# Side-chain requirements for a minibinder against a Pseudomonas DUF4178 protein

The binding site on this DUF4178 domain-containing protein from Pseudomonas posed a mixed chemical problem. Aromatic and aliphatic side chains lay among acidic residues and loops with exposed backbone. A binder had to cover the nonpolar surface without stranding polar groups that would otherwise bond to water.

Target sequence: MSSRHSPSPTRAVLDLQNARSLLGKRLSVLLHDQYYFNDEKNLGDIGSLEWRFGEGEVLSMYLLSDGERVGADLLPSDTPASFEIEPNVTCSWKRENLLAGLSATHLENTKICAVEGVLDSFNGQEPWLAGFRVTFETGDLLIYLNQGDDAVVLINALPPVSIGLETRFVTSI

Starting binder, a helical design of 73 residues: MKKETIKKLAEIVLEAMEELGIRGFINLRPDEVSREALIELIRELGKKWGKNRRDLGDFAEEFRERIIKVIKE

Modelled complex:
């Protein structure tokens, strides 16, 4: 299958540069757009992230349409409007505190000490930017990862290992 | 929901999923999609929609408008 919206190879350079704007900043709150279907929370998909800092600075992280990569930019996240087909068939999104949901609020008001790209390659082929790894001054690690077109966050854990997959953590592409 | 409406919505939703590269539904035909199947397709489309919105831009909104038009008809 070919994707109509395949991102350019240089897109990852810009996305990682944008994500690295977190470096040295003190996290105020980490929000995400929690998906609900028929008013039930979808626990396996955490959606897009909005990192917020003092004085209104933000960074957004999200999945790319190719189903494999992540992206980042310096614009505020824009929560999707609810989408209803009929009563009880509704897609909706609510802006929620991600760290509260993960029992990780100790990361609020801490400085970010490192920001790396999660660079995956399969069988030596062209690598892709599959995620971002953020290191806090506490020593904690947070990974935002495109895992099979699902947006997941890993706290103090590594991405899944599989045969033929090589993962590198990089500061530049 | 009427059978014809289900078929029209399935056509739009399956087209959107193909354009978005959502796998697992390639061999479904719109006239073979039950109401229950359509609901599952919409659930999966919504998932993609919410986490890719920045990357999808006008594309996603165009499909949303088409779906709403069918529902209002």
């Amino acid at each position: 299958m070919s994707s109509r919206h395949s991102p350019s190879p240089t897109r990852a350079v810009l996305d990682l540069q944008n994500a690295r704007s977190l470096l040295g900043k003190r996290l105020s709150v980490l929000l995400h757009d929690q998906y609900y279907f028929n008013d039930e929370k979808n626990l396996g998909d955490i959606g897009s992230l909005e990192w917020r800092f003092g004085e209104g600075e933000v960074l957004s992280m999200y999945l790319l349409s190719d189903g494999e990569r992540v992206g980042a930019d310096l614009l505020p996240s824009d929560t999707p409007a609810s989408f209803e087909i009929e009563p009880n068939v509704t897609c909706s999104w609510k802006r929620e505190n991600l760290l509260a949901g993960l029992s990780a609020t100790h990361l609020e008001n801490t400085k970010i000490c490192a920001v790396e790209g999660v660079l995956d390659s399969f069988n030596g082929q062209e690598p892709w930017l599959a995620g971002f790894r953020v290191t806090f001054e506490t020593g904690d690690l947070l990974i935002y990862l495109n895992q099979g077109d699902d947006a997941v966050v890993l706290i103090n854990a590594l991405p899944p290992v599989s045969i033929g997959l090589e993962t590198r953590f990089v500061t530049s592409i | 929901m009427k059978k014809e409406t289900i078929k029209k919505l399935a056509e739009i939703v399956l087209e959107a999923m193909e354009e978005l590269g959502i796998r697992g539904f390639i061999n479904l035909r719109p006239d073979e999609v039950s109401r229950e199947a359509l609901i599952e397709l919409i659930r999966e489309l919504g998932k993609k929609w919410g986490k890719n919105r920045r990357d999808l831009g006008d594309f996603a909104e165009e499909f949303r408008e088409r779906i709403i038009k069918v529902i209002k008809e």

All structures and outcomes reported here were computed, and no affinity was measured. In each round, mutations were made in the binder and compared with the current lead, initially the starting design.

## Round 1: K47H+D55M

With K47H+D55M, the binder was predicted to hold the target less firmly. Binder D55 had formed a salt bridge with target R11 and hydrogen bonds with target S65, whereas methionine only packed against target P7 and L64. Histidine at 47 exchanged a salt bridge with target D150 for a hydrogen bond to target D45. The lost polar pairings plausibly mattered, although their effects could not be separated. Both mutations were discarded.

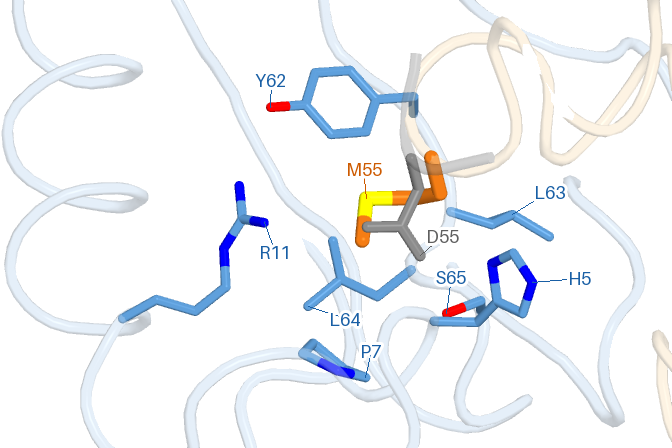
The D55M site is shown with the old side chain in gray, the new one in orange and target residues, including P7, R11, L64 and S65, in blue. Each close-up shows one of several predicted models, with close polar atoms joined by dashes; the description keeps to bonds found in a majority of the models.

## Round 2: R54L

Predicted binding after R54L was essentially unchanged. In the second helix, the arginine had made a salt bridge with target D73 and hydrogen bonds to target S60, L75 and P76. Leucine gave these up but still lay against target Y62 and also touched target S77. This exposed polar network thus appeared to offer little net advantage over packing. The starting design remained the lead.

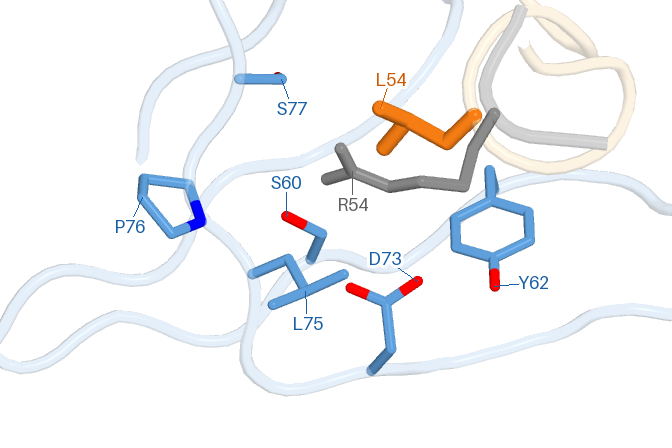
R54L is shown with target S60, Y62, D73 and S77.

## Round 3: R23E

The R23E variant was predicted to bind about as well as the current lead. This loop arginine had only grazed the target's M1, and glutamate made no lasting contact. Reversing the charge probably mattered little so far from the center of the interface. The mutation was not kept.

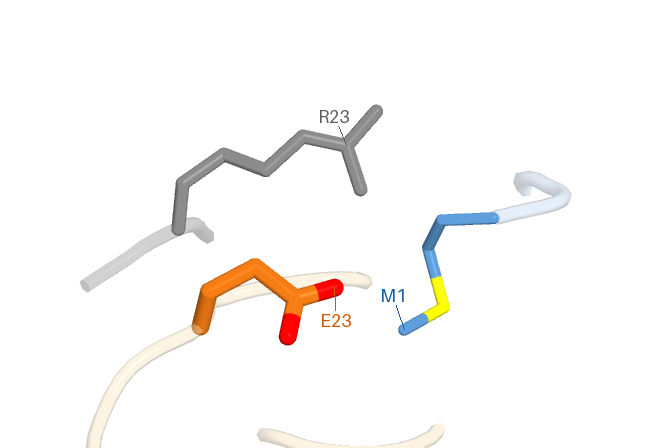
R23E is shown with target M1.

## Round 4: R54P+R64F

With R54P+R64F, the modelled binder held the target about as firmly as before. Proline at 54 retained only the contact with target Y62. In the third helix, phenylalanine at 64 still packed against target F83 but lacked the arginine's hydrogen bonds to the backbone of target A81 and S82. The surviving aromatic contacts may have been sufficient. The lead was unchanged.

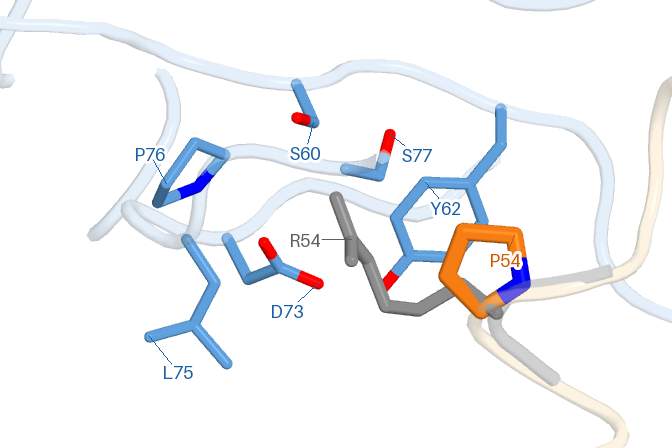
R54P is shown with target Y62, D73, L75 and P76.

## Round 5: K48A+I71F

Binding after K48A+I71F was predicted to be reduced. Binder K48 had paired with target D149 and donated a hydrogen bond to the backbone of target S65, and alanine reached neither. Phenylalanine at 71 kept the contact with target I85 and added one with target E86. Removing a well-paired lysine was a plausible cause, but the larger ring could also have contributed. Neither was retained.

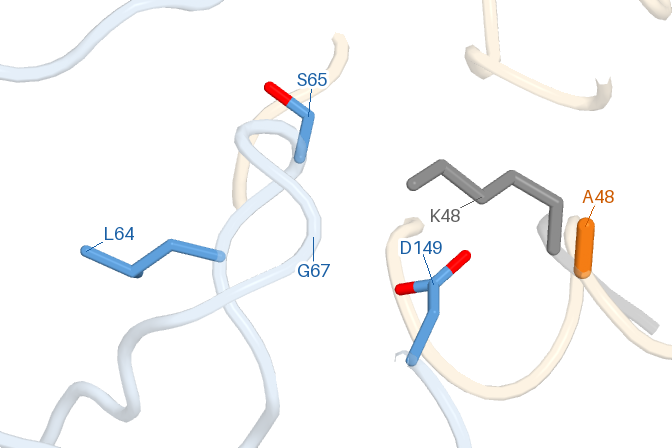
K48A is shown with target L64, S65, G67 and D149.

## Round 6: R23E+G46N

The R23E+G46N variant was expected to bind about as well as the current lead. Position 23 again made no stable contact. Binder G46 had sat just at the edge of contact with target Y35, C91 and W93, and asparagine reached target Y35 and F83. This suggested spare room, although a polar amide is an imperfect partner for aromatic rings. The salt bridge from binder K47 to target D150 was also lost. The pair was set aside.

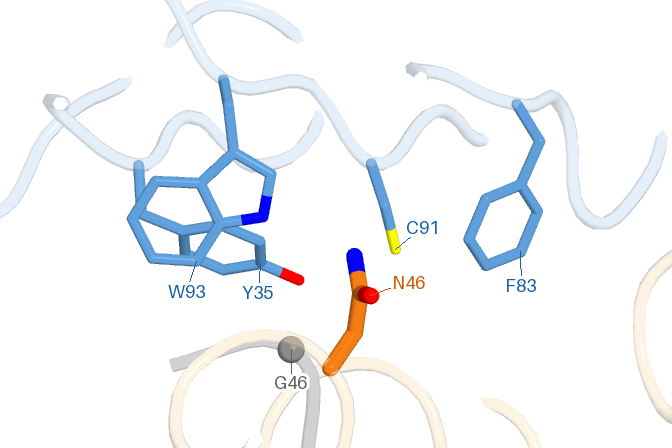
G46N is shown with target Y35, F83, C91 and W93.

## Round 7: N52S

With N52S, the binder was predicted to hold the target more firmly. The asparagine had rested against target L63 and bonded to the backbone of target S65, whereas serine bonded to the backbone of L63. Nearby, binder K51 gained a backbone hydrogen bond with target S48, and binder L56 settled against target S65. The shorter polar side chain may have let the second helix sit closer. This variant became the lead.

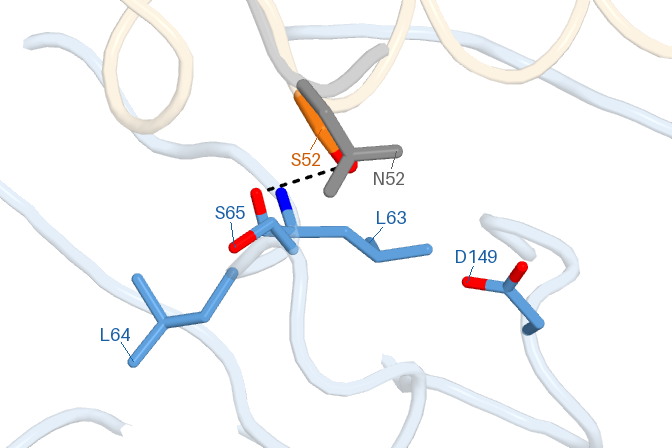
N52S is shown with target L63, L64, S65 and D149.

## Round 8: R64M

Computed binding after R64M was about the same. In the current lead, binder R64 only packed against target F83, and methionine did likewise. The arginine's charge therefore seemed dispensable, consistent with round 4. The mutation was not adopted.

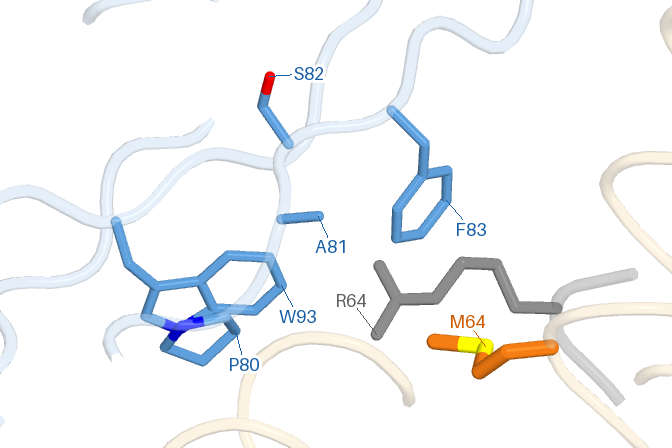
R64M is shown with target P80, A81, F83 and W93.

## Round 9: I42V

The I42V variant was expected to match the current lead in binding. Valine preserved the isoleucine's contact with target I85 and also touched target F83. Either branched hydrocarbon appeared to suit this nonpolar patch, and isoleucine was kept.

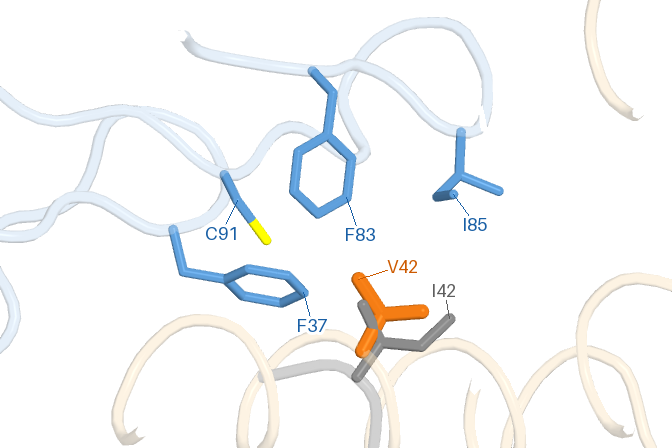
I42V is shown with target F37, F83, I85 and C91.

## Round 10: I42R+R54Q

With I42R+R54Q, the binder was predicted to hold the target far less firmly. The complex could not be modelled reliably, so no new contacts could be assigned. Binder I42 had packed against target I85, and binder R54 had engaged target Y62, D73 and P76. Since position 54 had accepted leucine and proline, a charge forced into the nonpolar patch at 42 was the likelier cause, though it was not tested alone. Both mutations were rejected.

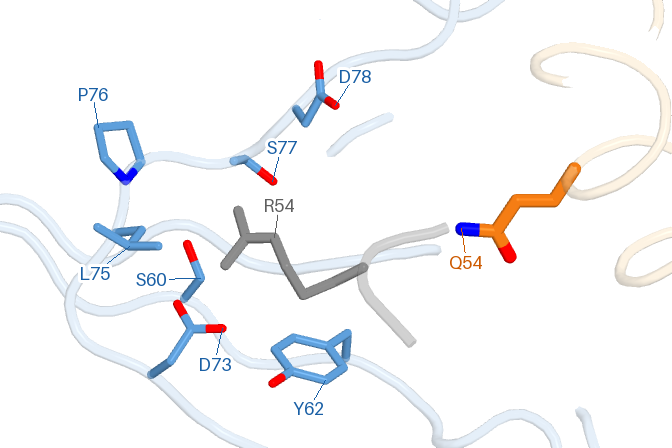
R54Q is shown on the earlier design's pose, with target Y62, D73 and P76.

## Round 11: G50S+R64Y

Predicted binding after G50S+R64Y improved. Serine at 50 kept the glycine's backbone hydrogen bond with target S48, added a bond to the backbone of target D33 and packed against target Y35. Tyrosine at 64 extended the arginine's contact with target F83 to P80 and bonded to the backbone of target A81. Both side chains offered packing together with a hydroxyl, which plausibly suited a surface of rings and exposed backbone. Neither could be credited alone, and both entered the lead.

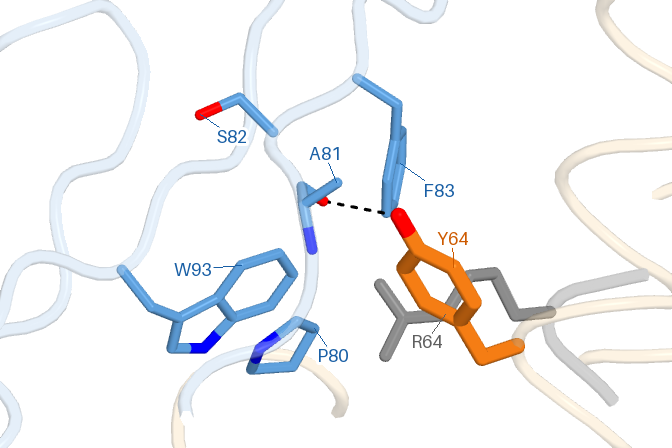
R64Y is shown with target P80, A81, S82 and F83.

## Round 12: R35H+G46W

The R35H+G46W variant was expected to bind far less avidly than the current lead. Histidine at 35 replaced a salt bridge to target E86 with a hydrogen bond. Tryptophan at 46 packed against target F83, C91 and W93, but the glycine's backbone bond to W93 disappeared. Binder I42 and W49 also lost contact with target F83 and W93, respectively. The bulky indole may have crowded its neighbors, and the lost charge pair may have added to the cost. The pair was dropped.

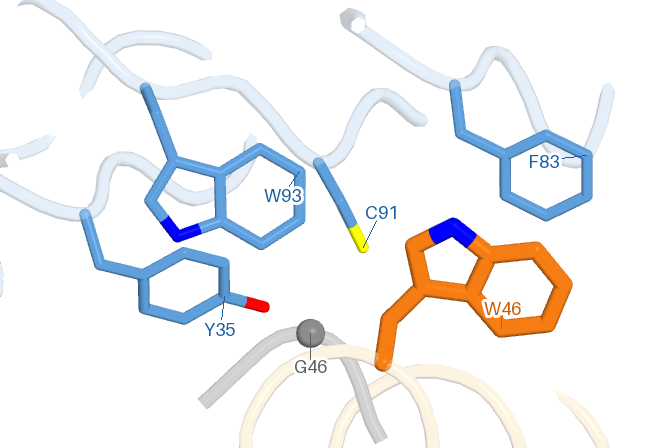
G46W is shown with target Y35, F83, C91 and W93.

## Round 13: G46A+K47E

With G46A+K47E, the modelled binder held the target about as firmly as the current lead did. Alanine at 46 traded the backbone bond to target W93 for packing against target Y35, F83, C91 and W93. Glutamate at 47 stayed against target Y35 and bonded to target N42, but lay close to the like-charged target D45. Better packing may have been offset by repulsion, or both changes may have been neutral. Neither was carried forward from this round.

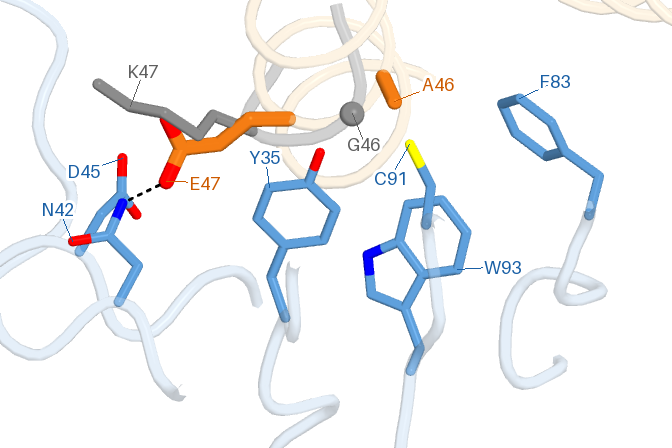
G46A+K47E is shown with target Y35, N42, D45, F83, C91 and W93.

## Round 14: G46P+K47Q

Binding after G46P+K47Q was predicted to fall sharply. Proline touched the same target residues as alanine had, and glutamine at 47 kept the contact with target Y35 while bonding to target D45 and W93. These contacts did not explain the decline. Proline lacks a backbone amide hydrogen and may have distorted the second helix, consistent with the loss of hydrogen bonds from binder K48 and S50 to the target backbone. Its tolerance at 54 suggested that any such cost depended on position. The lead stood.

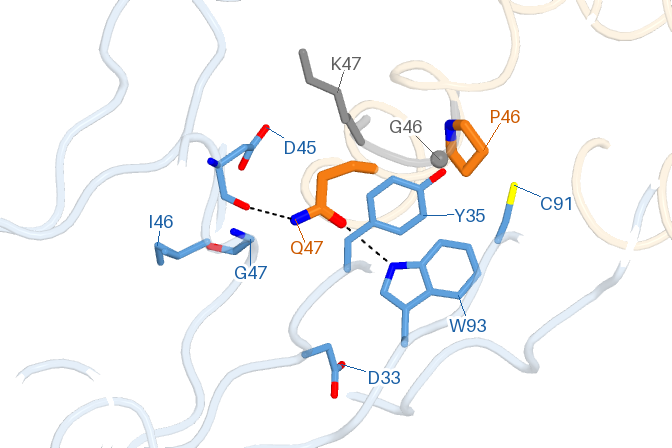
G46P+K47Q is shown with target Y35, D45, C91 and W93.

## Round 15: S52L

The S52L variant was predicted to bind less avidly than the current lead. Leucine could not replace the serine's hydrogen bond to the backbone of target L63 and found no stable contact of its own. Binder K48 also lost its salt bridge with target D149 and its bond to target S65, although it gained other partners. With round 7, this implied a preference for a small polar residue at 52. Serine was retained.

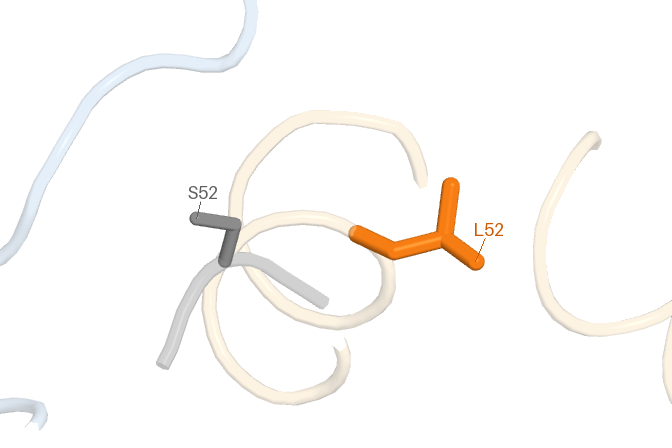
S52L is shown with the old binder laid onto the new pose, with no target residue near enough to draw.

## Round 16: G46A+R53Y

With G46A+R53Y, the binder was predicted to hold the target more firmly. Alanine at 46 again replaced the backbone bond to target W93 with packing, here against target Y35, C91 and W93. Binder R53 had touched target P80 and bonded to the backbone of target D78, whereas tyrosine lay along target D78, T79 and P80. Binder W49 also reached P80, and binder K47 regained its salt bridge with target D150. Broader nonpolar coverage probably helped, although neither mutation was tested alone. Both were kept.

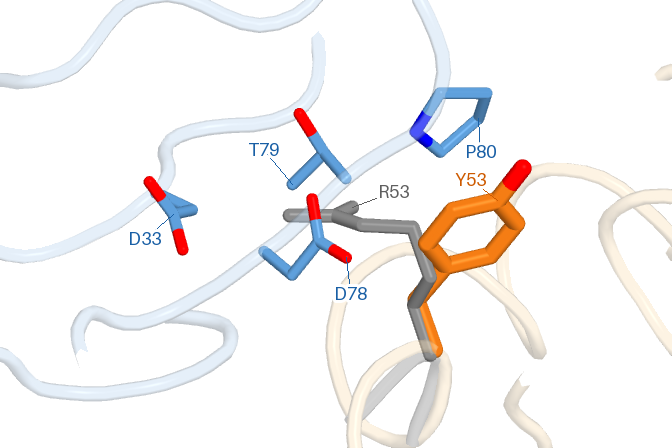
R53Y is shown with target D33, D78, T79 and P80.

## Final design

The round 16 variant was the best overall and carried G46A+G50S+N52S+R53Y+R64Y. Its interface was modelled with confidence, and its predicted binding was far better than that of the starting design.

Final sequence: MKKETIKKLAEIVLEAMEELGIRGFINLRPDEVSREALIELIRELAKKWSKSYRDLGDFAEEFYERIIKVIKE

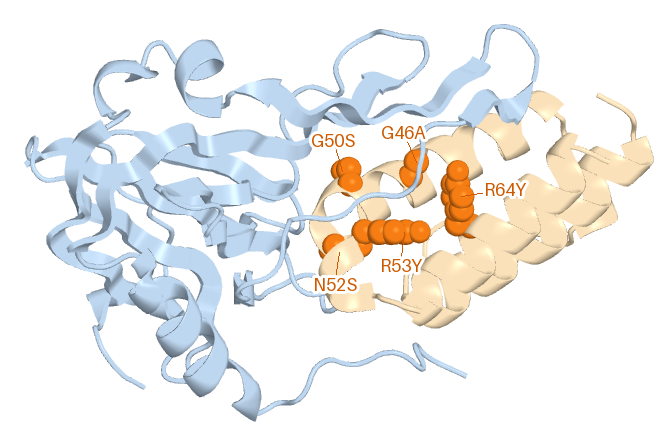
The final complex is shown with the target in pale blue, the binder in pale orange and the side chains that differ from the start as orange spheres.

## What the target wants from a binder

The predictions favored an interface carried mainly by the binder's second helix, with nonpolar residues at 39 and 42 covering target F37, F83, I85 and V89. Where this helix approached the target closely, they favored small side chains: alanine at 46 against target Y35, C91 and W93, serine at 50 beside target Y35, and serine at 52 bonded to the backbone of target L63. Tyrosines at 53 and 64 suited the target surface from D78 to F83. Of these choices, only serine at 52 had a predicted benefit isolated by a single mutation.

The favored designs also kept complementary charges, with binder R35 facing target E86, binder K47, K48 and K51 facing target D45, D149 and D150, and binder D55 facing target R11. Binder positions 23 and 54 tolerated substitution.

The predictions argued against leucine at 52. On the less direct evidence of paired mutations, they also argued against a charge at 42, tryptophan or proline at 46, and removal of the charged side chains at 35, 48 and 55.